# Designing a minibinder against GDP-mannose pyrophosphatase

The target is a bacterial GDP-mannose pyrophosphatase, or possibly one domain of it. The site spans helices, strands and loops, and includes both hydrophobic and charged side chains.

Target sequence: MQELNRESYDRGNGAVVLLYNKAKNTVVLTTQFRFPIYITDHSGFLIEAAVGLLDNAFPEARIIAEAEEETGFQITQVEKVFEAYMSPGSVTEKLYFFIAEYSDHNRRSMGGGLADEGEDIEVLEWSFEKALEAIKTGEIVDGKTIMLLQYLALNSILAVGKD

The binder has 76 residues and meets the target with two helices.

Starting design: NPLFQRHLQAMDYAEDRHRFFAFRVRRRIRRLEADGSRGALRLAQRLREGLRRITDAFKAVMYAVVAVLRRVFLGQ

Predicted complex (target, then binder):
Amino acid sequence: MQELNRESYDRGNGAVVLLYNKAKNTVVLTTQFRFPIYITDHSGFLIEAAVGLLDNAFPEARIIAEAEEETGFQITQVEKVFEAYMSPGSVTEKLYFFIAEYSDHNRRSMGGGLADEGEDIEVLEWSFEKALEAIKTGEIVDGKTIMLLQYLALNSILAVGKD
Amino acid sequence: NPLFQRHLQAMDYAEDRHRFFAFRVRRRIRRLEADGSRGALRLAQRLREGLRRITDAFKAVMYAVVAVLRRVFLGQ
């Protein structure tokens, strides 16, 4: 049964991490083009925390690598905060949720990619208040990202203003 | 529509697999550039060019699939 467990991790499961900075009261998000979104939304762009499907790796190792690639920040450890199934119709899609503190000394690149390399990822370093307001206005509509932003607020990891 | 949802999931999976492939190639490129030898830099440039072509081809296929799915499932 070990082989079946590893296949389940590889096929439907993913990991997501929200990078935060207590000193600046900021978070790091990305915006990138998503073909499934583009089918029903002509913009196709989605603001989200760094995310990736598992590929025969444990969630921590996978998401640390994905965070550096997408955001440019080299993170050495992450804190797991919970697991969740995101779709009732897909029992194989479980996400592992993480947070990680970053600072400017963790930056190894600007993240994302250049359009001339065929990448459509932009890195956003936003104030926590701006990110929370974006949930209210509908600029952030991605469920996993909303869950992590609200986790930071609920647990007072970053400072909130008036709601 | 369950069939439409299956296609959306397949597109999402294909997109993530391509992103992961590109990530691994870019990691190799960065290691070669850090090496800095003439041979390493030449290989890094060839990998960069190949990744761009593969990515362009992947996007072309995905846009074609979008057009089909819009017509078949959304009447567009």

All structures and effects on binding described here come from computer prediction, not laboratory measurement. Each design is built on the current lead, initially the starting design, and compared with it.

## A10K+F23R

Q: Does A10K+F23R damage binding to the target?

A: It doesn't; predicted binding improves, and both substitutions are carried forward. On the binder's first helix, Phe23 rests against target Ala65 and Glu69, whereas Arg23 forms salt bridges with target Glu66, Glu70 and Glu119. A positive charge plausibly suits this acidic patch. Binder position 10 makes no steady contact before or after, though its share of the gain is unknown.

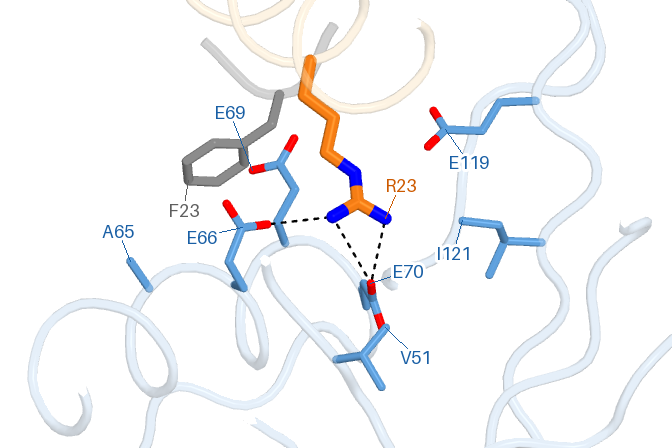
F23R near target Glu66, Glu69, Glu70 and Glu119, with the old side chain gray, the new one orange and target residues blue. The close-ups each come from a single predicted structure, whose polar contacts are dashed; the text follows the consensus of the predictions, so the two can differ.

## K59Y+L69V

Q: Up, down or flat: binding after K59Y+L69V?

A: Down, by prediction, so the lead stays. On the binder's second helix, Lys59 hydrogen-bonds to the backbone of target Gly118; Tyr59 gives this up and leans on target Phe35. Binder position 69 touches target Ile39 as either leucine or valine. The lost bond or the smaller side chain could be responsible.

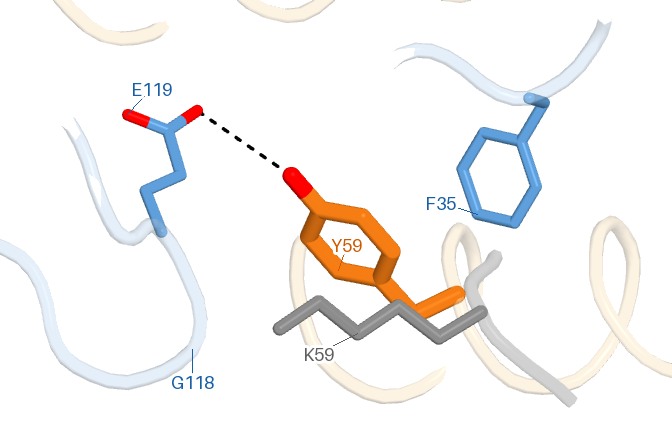
K59Y with target Phe35, Gly118 and Glu119.

## F4W+R23K

Q: How does F4W+R23K affect complex formation?

A: Complex formation is predicted to be disfavoured, and the pair is dropped. Binder Lys23 keeps arginine's bridges to target Glu66 and Glu70 but misses Glu119. Binder Trp4 retains phenylalanine's contact with target Ile39 but not Thr40, while binder Leu8 and Met11 lose Ile39. The larger ring may disturb this hydrophobic cluster.

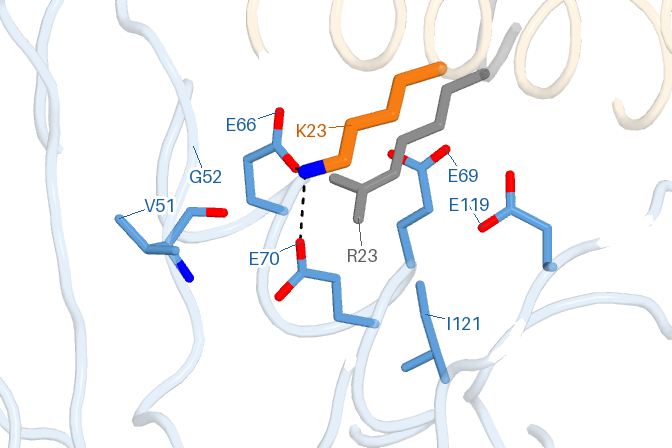
R23K among target Glu66, Glu69, Glu70 and Glu119.

## E15Q+A67P

Q: Does E15Q+A67P weaken the interaction?

A: No, the modelled interaction tightens, making this the current lead. Binder Glu15 hydrogen-bonds to the backbone of target Phe35; Gln15 keeps that bond and also reaches the backbone of Phe33. An amide can donate as well as accept hydrogen bonds, which may explain the fit. Binder position 67 has no steady contact either way, but proline could reshape the second helix, so the credit cannot be divided.

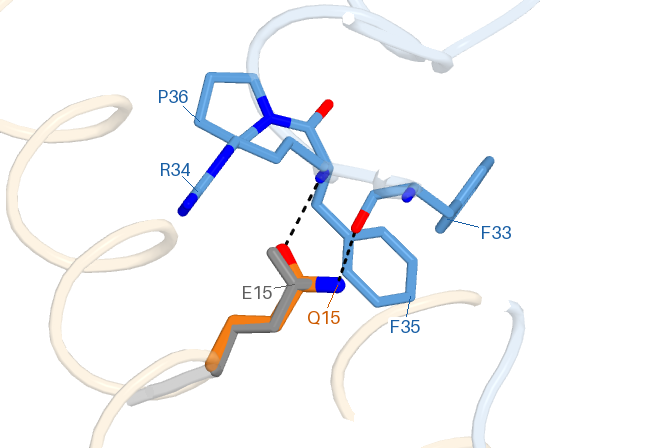
E15Q beside target Phe33, Arg34 and Phe35.

## R23V+L51W

Q: What would you expect from R23V+L51W?

A: Expect roughly unchanged binding; the lead stays. Binder Val23 loses arginine's salt bridges and touches only target Glu69, while binder position 51 remains without a steady partner. Binder Arg19 picks up target Glu70, perhaps compensating. The Arg23 bridges therefore seem replaceable.

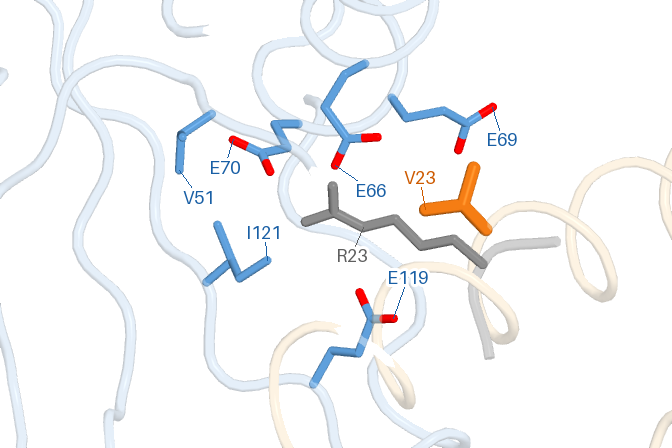
R23V near target Glu66, Glu69, Glu70 and Glu119.

## L8F+R26G

Q: Is L8F+R26G a stronger binder than the current lead, or a weaker one?

A: A weaker one, as computed, and it is set aside. Binder Leu8 touches target Pro36 and Ile39, but Phe8 keeps only Pro36. Binder Gly26 forfeits arginine's salt bridge to target Glu117 and merely grazes Leu114. Glycine may also loosen the first helix.

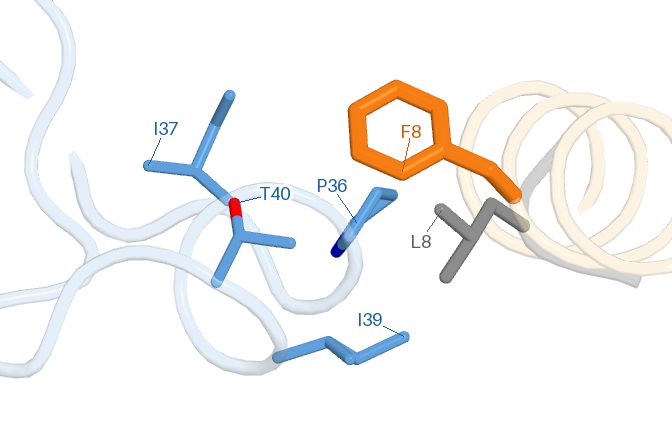
L8F with target Pro36, Ile39 and Thr40.

## R30S+M62E

Q: Does R30S+M62E damage binding?

A: It does; predicted binding suffers badly, and neither is kept. Binder Ser30 loses arginine's bridge to target Glu69. Binder Glu62 still meets target Phe35, as methionine does, but binder Val66 loses that ring. Placing a carboxylate against a hydrophobic surface is probably costly.

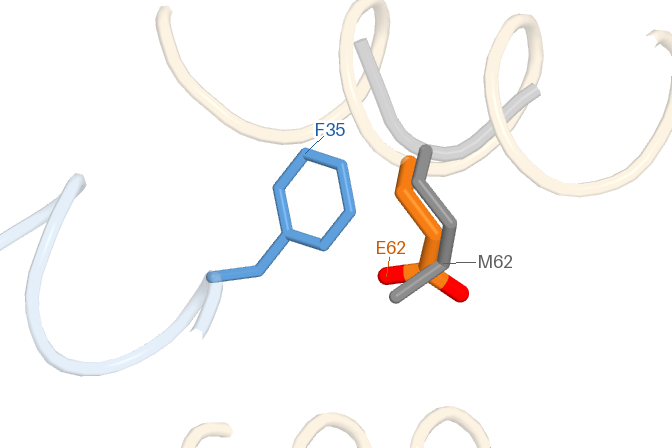
M62E against target Phe35.

## H7G+Y13F

Q: Up, down or flat after H7G+Y13F?

A: Predicted binding goes down, so the lead holds. Binder position 7 has no steady contact in either form, and binder Phe13 lies against target Arg11 just as tyrosine does. The contacts don't explain the decline; glycine may destabilize the helix.

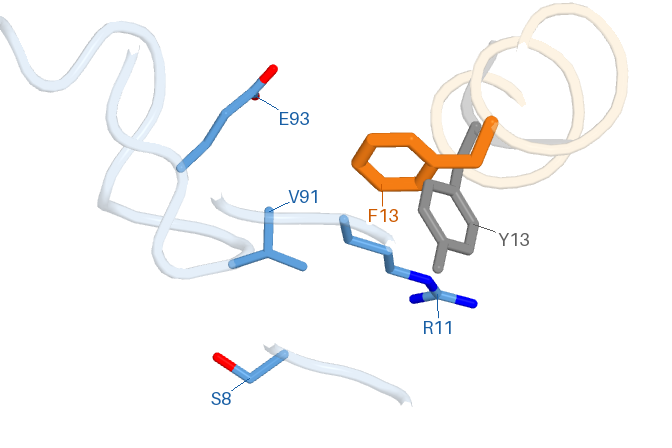
Y13F near target Ser8, Arg11, Val91 and Glu93.

## L8I+R26Q

Q: What does L8I+R26Q do to complex formation?

A: It is predicted to disfavour it, and the pair is discarded. Binder Ile8 preserves leucine's contacts with target Pro36 and Ile39. Binder Gln26 trades the salt bridge with target Glu117 for contact with Leu114. Losing positive charge beside this acidic loop may hurt, although isoleucine's different shape could too.

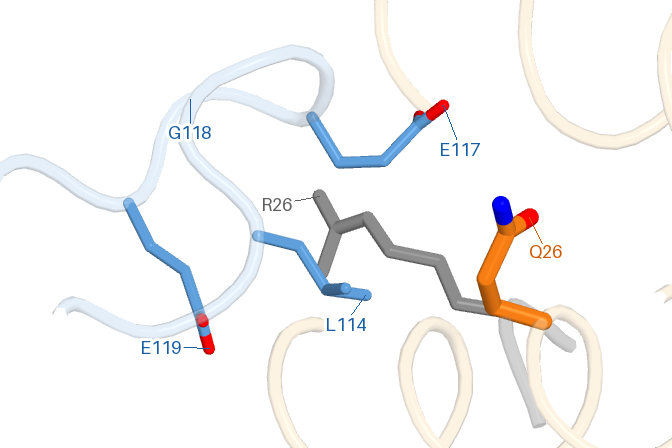
R26Q beside target Leu114, Glu117 and Glu119.

## R30W+R48N

Q: Does R30W+R48N weaken the interaction?

A: No, the modelled interaction is essentially unaffected, and the lead stays. Binder Trp30 loses the bridge to target Glu69, and binder position 48 has no steady contact before or after. That bridge looks dispensable, which points toward M62E as the larger problem in R30S+M62E.

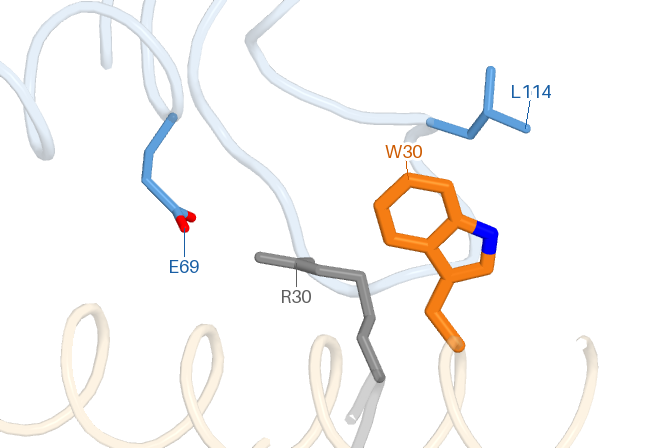
R30W with target Glu69 and Leu114.

## R27I+M62I

Q: What would you expect from R27I+M62I?

A: Expect much weaker binding; neither is kept. In the lead, binder Arg27 bridges to target Glu66, despite lying near the like charge of target Arg62, and binder Met62 touches target Phe35. The variant cannot be placed reliably on the target, so its contacts are unknown. Losing either the charge or methionine's flexible reach might matter.

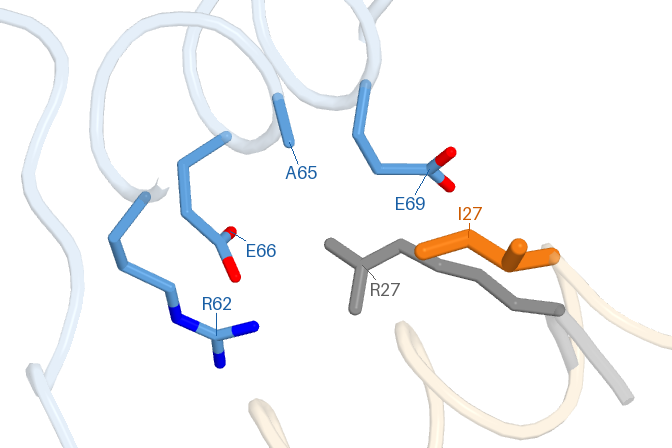
R27I near target Arg62, Glu66 and Glu69.

## D56R

Q: Is D56R a stronger binder than the current lead, or a weaker one?

A: A stronger one, by prediction, and it becomes the current lead. Position 56, on the binder's second helix, has no steady target contact as either residue. Elsewhere, binder Arg6 gains a bridge to target Glu7, and binder Arg17 to target Asp55. The effect appears indirect, perhaps because reversing the charge suits a largely acidic site.

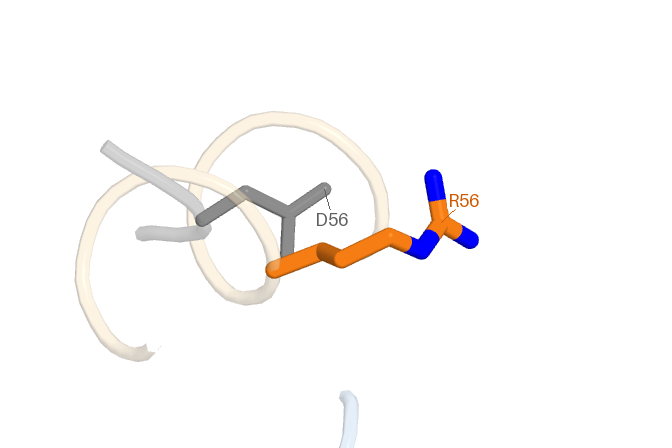
D56R, with no target residue close enough to be drawn.

## R52N+R70I

Q: Does R52N+R70I damage binding?

A: It does; predicted binding falls sharply, so the lead holds. Binder Asn52 loses arginine's bridges to target Asp116 and Glu117. Binder Arg70 hydrogen-bonds to target His42 and the backbone of Tyr38 and Ile39, whereas Ile70 only brushes Ile39. Both losses on the second helix could contribute.

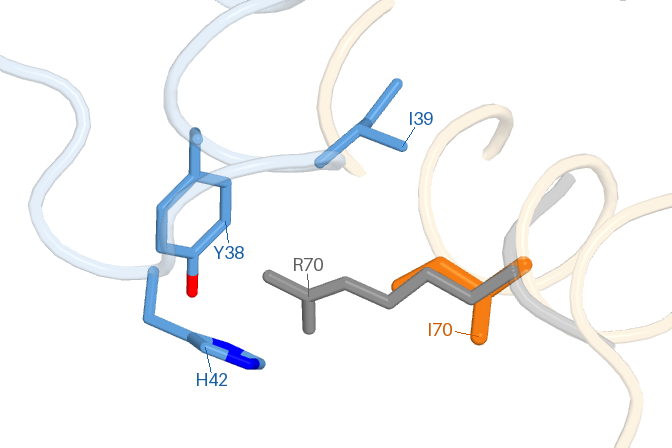
R70I beside target Tyr38, Ile39 and His42.

## L8V+R30F

Q: Up, down or flat after L8V+R30F?

A: Down in the prediction, and the pair is dropped. The shorter binder Val8 keeps target Pro36 but loses Ile39, and binder Phe30 gives up the bridge to target Glu69. Since an aromatic residue at position 30 is tolerated in R30W+R48N, valine is the likelier cause.

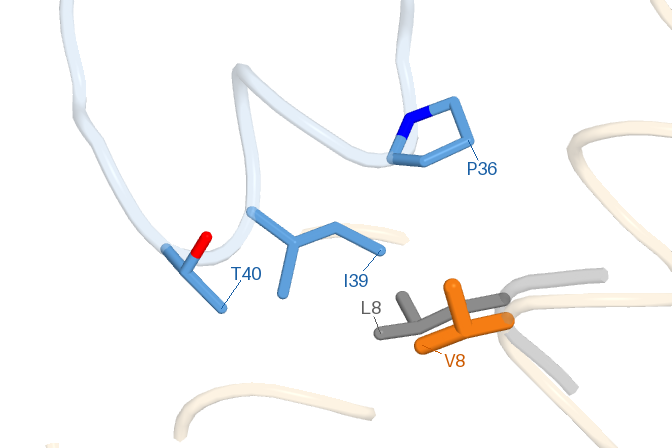
L8V with target Pro36, Ile39 and Thr40.

## L8I+T55Q

Q: How does L8I+T55Q affect complex formation?

A: Complex formation is predicted to be strongly disfavoured; the lead stays. Binder Ile8 again keeps target Pro36 and Ile39. Binder Thr55 sits against target Asp116, while Gln55 instead hydrogen-bonds to the backbone of Glu117. Binder Arg6 and Asp12 lose their bridges to target Glu7 and Arg11, suggesting that the binder shifts.

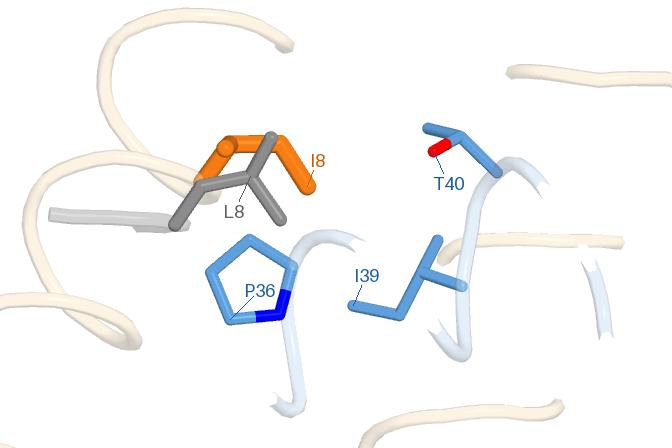
L8I with target Pro36, Ile39 and Thr40.

## T55N+R70M

Q: Does T55N+R70M weaken the interaction?

A: Yes, the modelled interaction weakens greatly, and neither is kept. Binder Asn55 leaves target Asp116 and hydrogen-bonds to Glu119 and the backbone of Glu117. Binder Met70 lacks arginine's hydrogen bonds and only skims target Ile39 and His42. The new bonds may not repay those lost, or an amide may fit position 55 poorly.

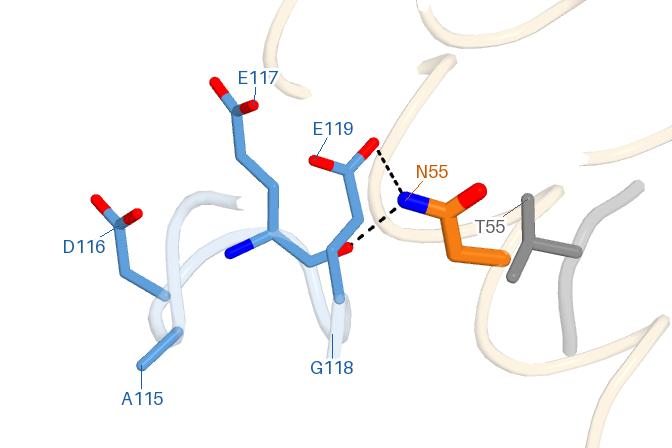
T55N beside target Asp116, Glu117 and Glu119.

## Y63I

Q: What would you expect from Y63I?

A: Expect weaker binding; the lead is retained. Binder Tyr63 nestles among target Phe33, Phe35 and Tyr38, but Ile63 reaches only Phe35. This lone substitution suggests that the aromatic cluster needs a broad ring as well as hydrophobicity.

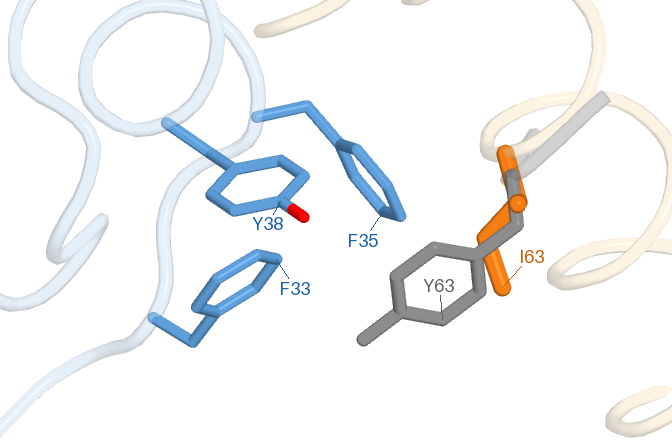
Y63I among target Phe33, Phe35 and Tyr38.

## What this target wants

The best design carries A10K+E15Q+F23R+D56R+A67P. It is predicted to bind far better than the starting design, with a confidently modelled interface.

Final design: NPLFQRHLQKMDYAQDRHRFFARRVRRRIRRLEADGSRGALRLAQRLREGLRRITRAFKAVMYAVVPVLRRVFLGQ

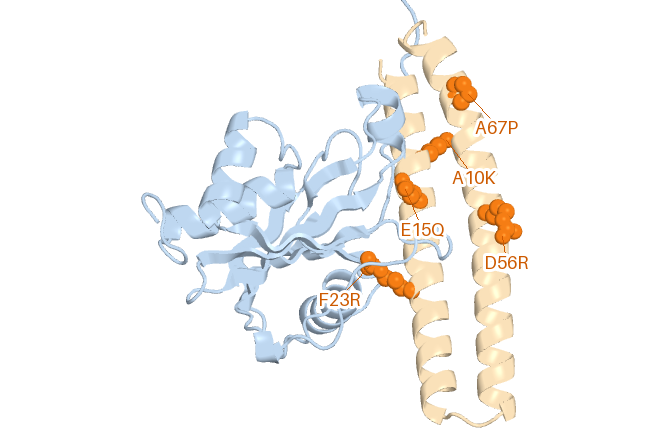
The final complex, with the target pale blue, the binder pale orange and side chains that differ from the start as orange spheres.

The predictions favor hydrophobic cover over target Phe33, Phe35, Pro36, Tyr38 and Ile39, supplied by binder Phe4, Leu8, Met11, Met62, Tyr63 and Val66. Alongside it, binder Gln15 and Arg70 provide hydrogen bonds to the target's backbone.

They also favor positive charge toward target Glu66, Glu70, Asp116, Glu117 and Glu119, from binder Arg23, Arg26, Arg27 and Arg52, with Arg56 apparently helping indirectly. The bridges from binder Arg23 and Arg30 seem replaceable.

On the binder, the predictions argue against replacing Leu8, Met62 or Tyr63, putting glycine in the first helix, swapping Thr55 for an amide, or making position 70 hydrophobic. Only D56R and Y63I are tested alone, so the remaining advice is inferred from paired substitutions and modelled contacts.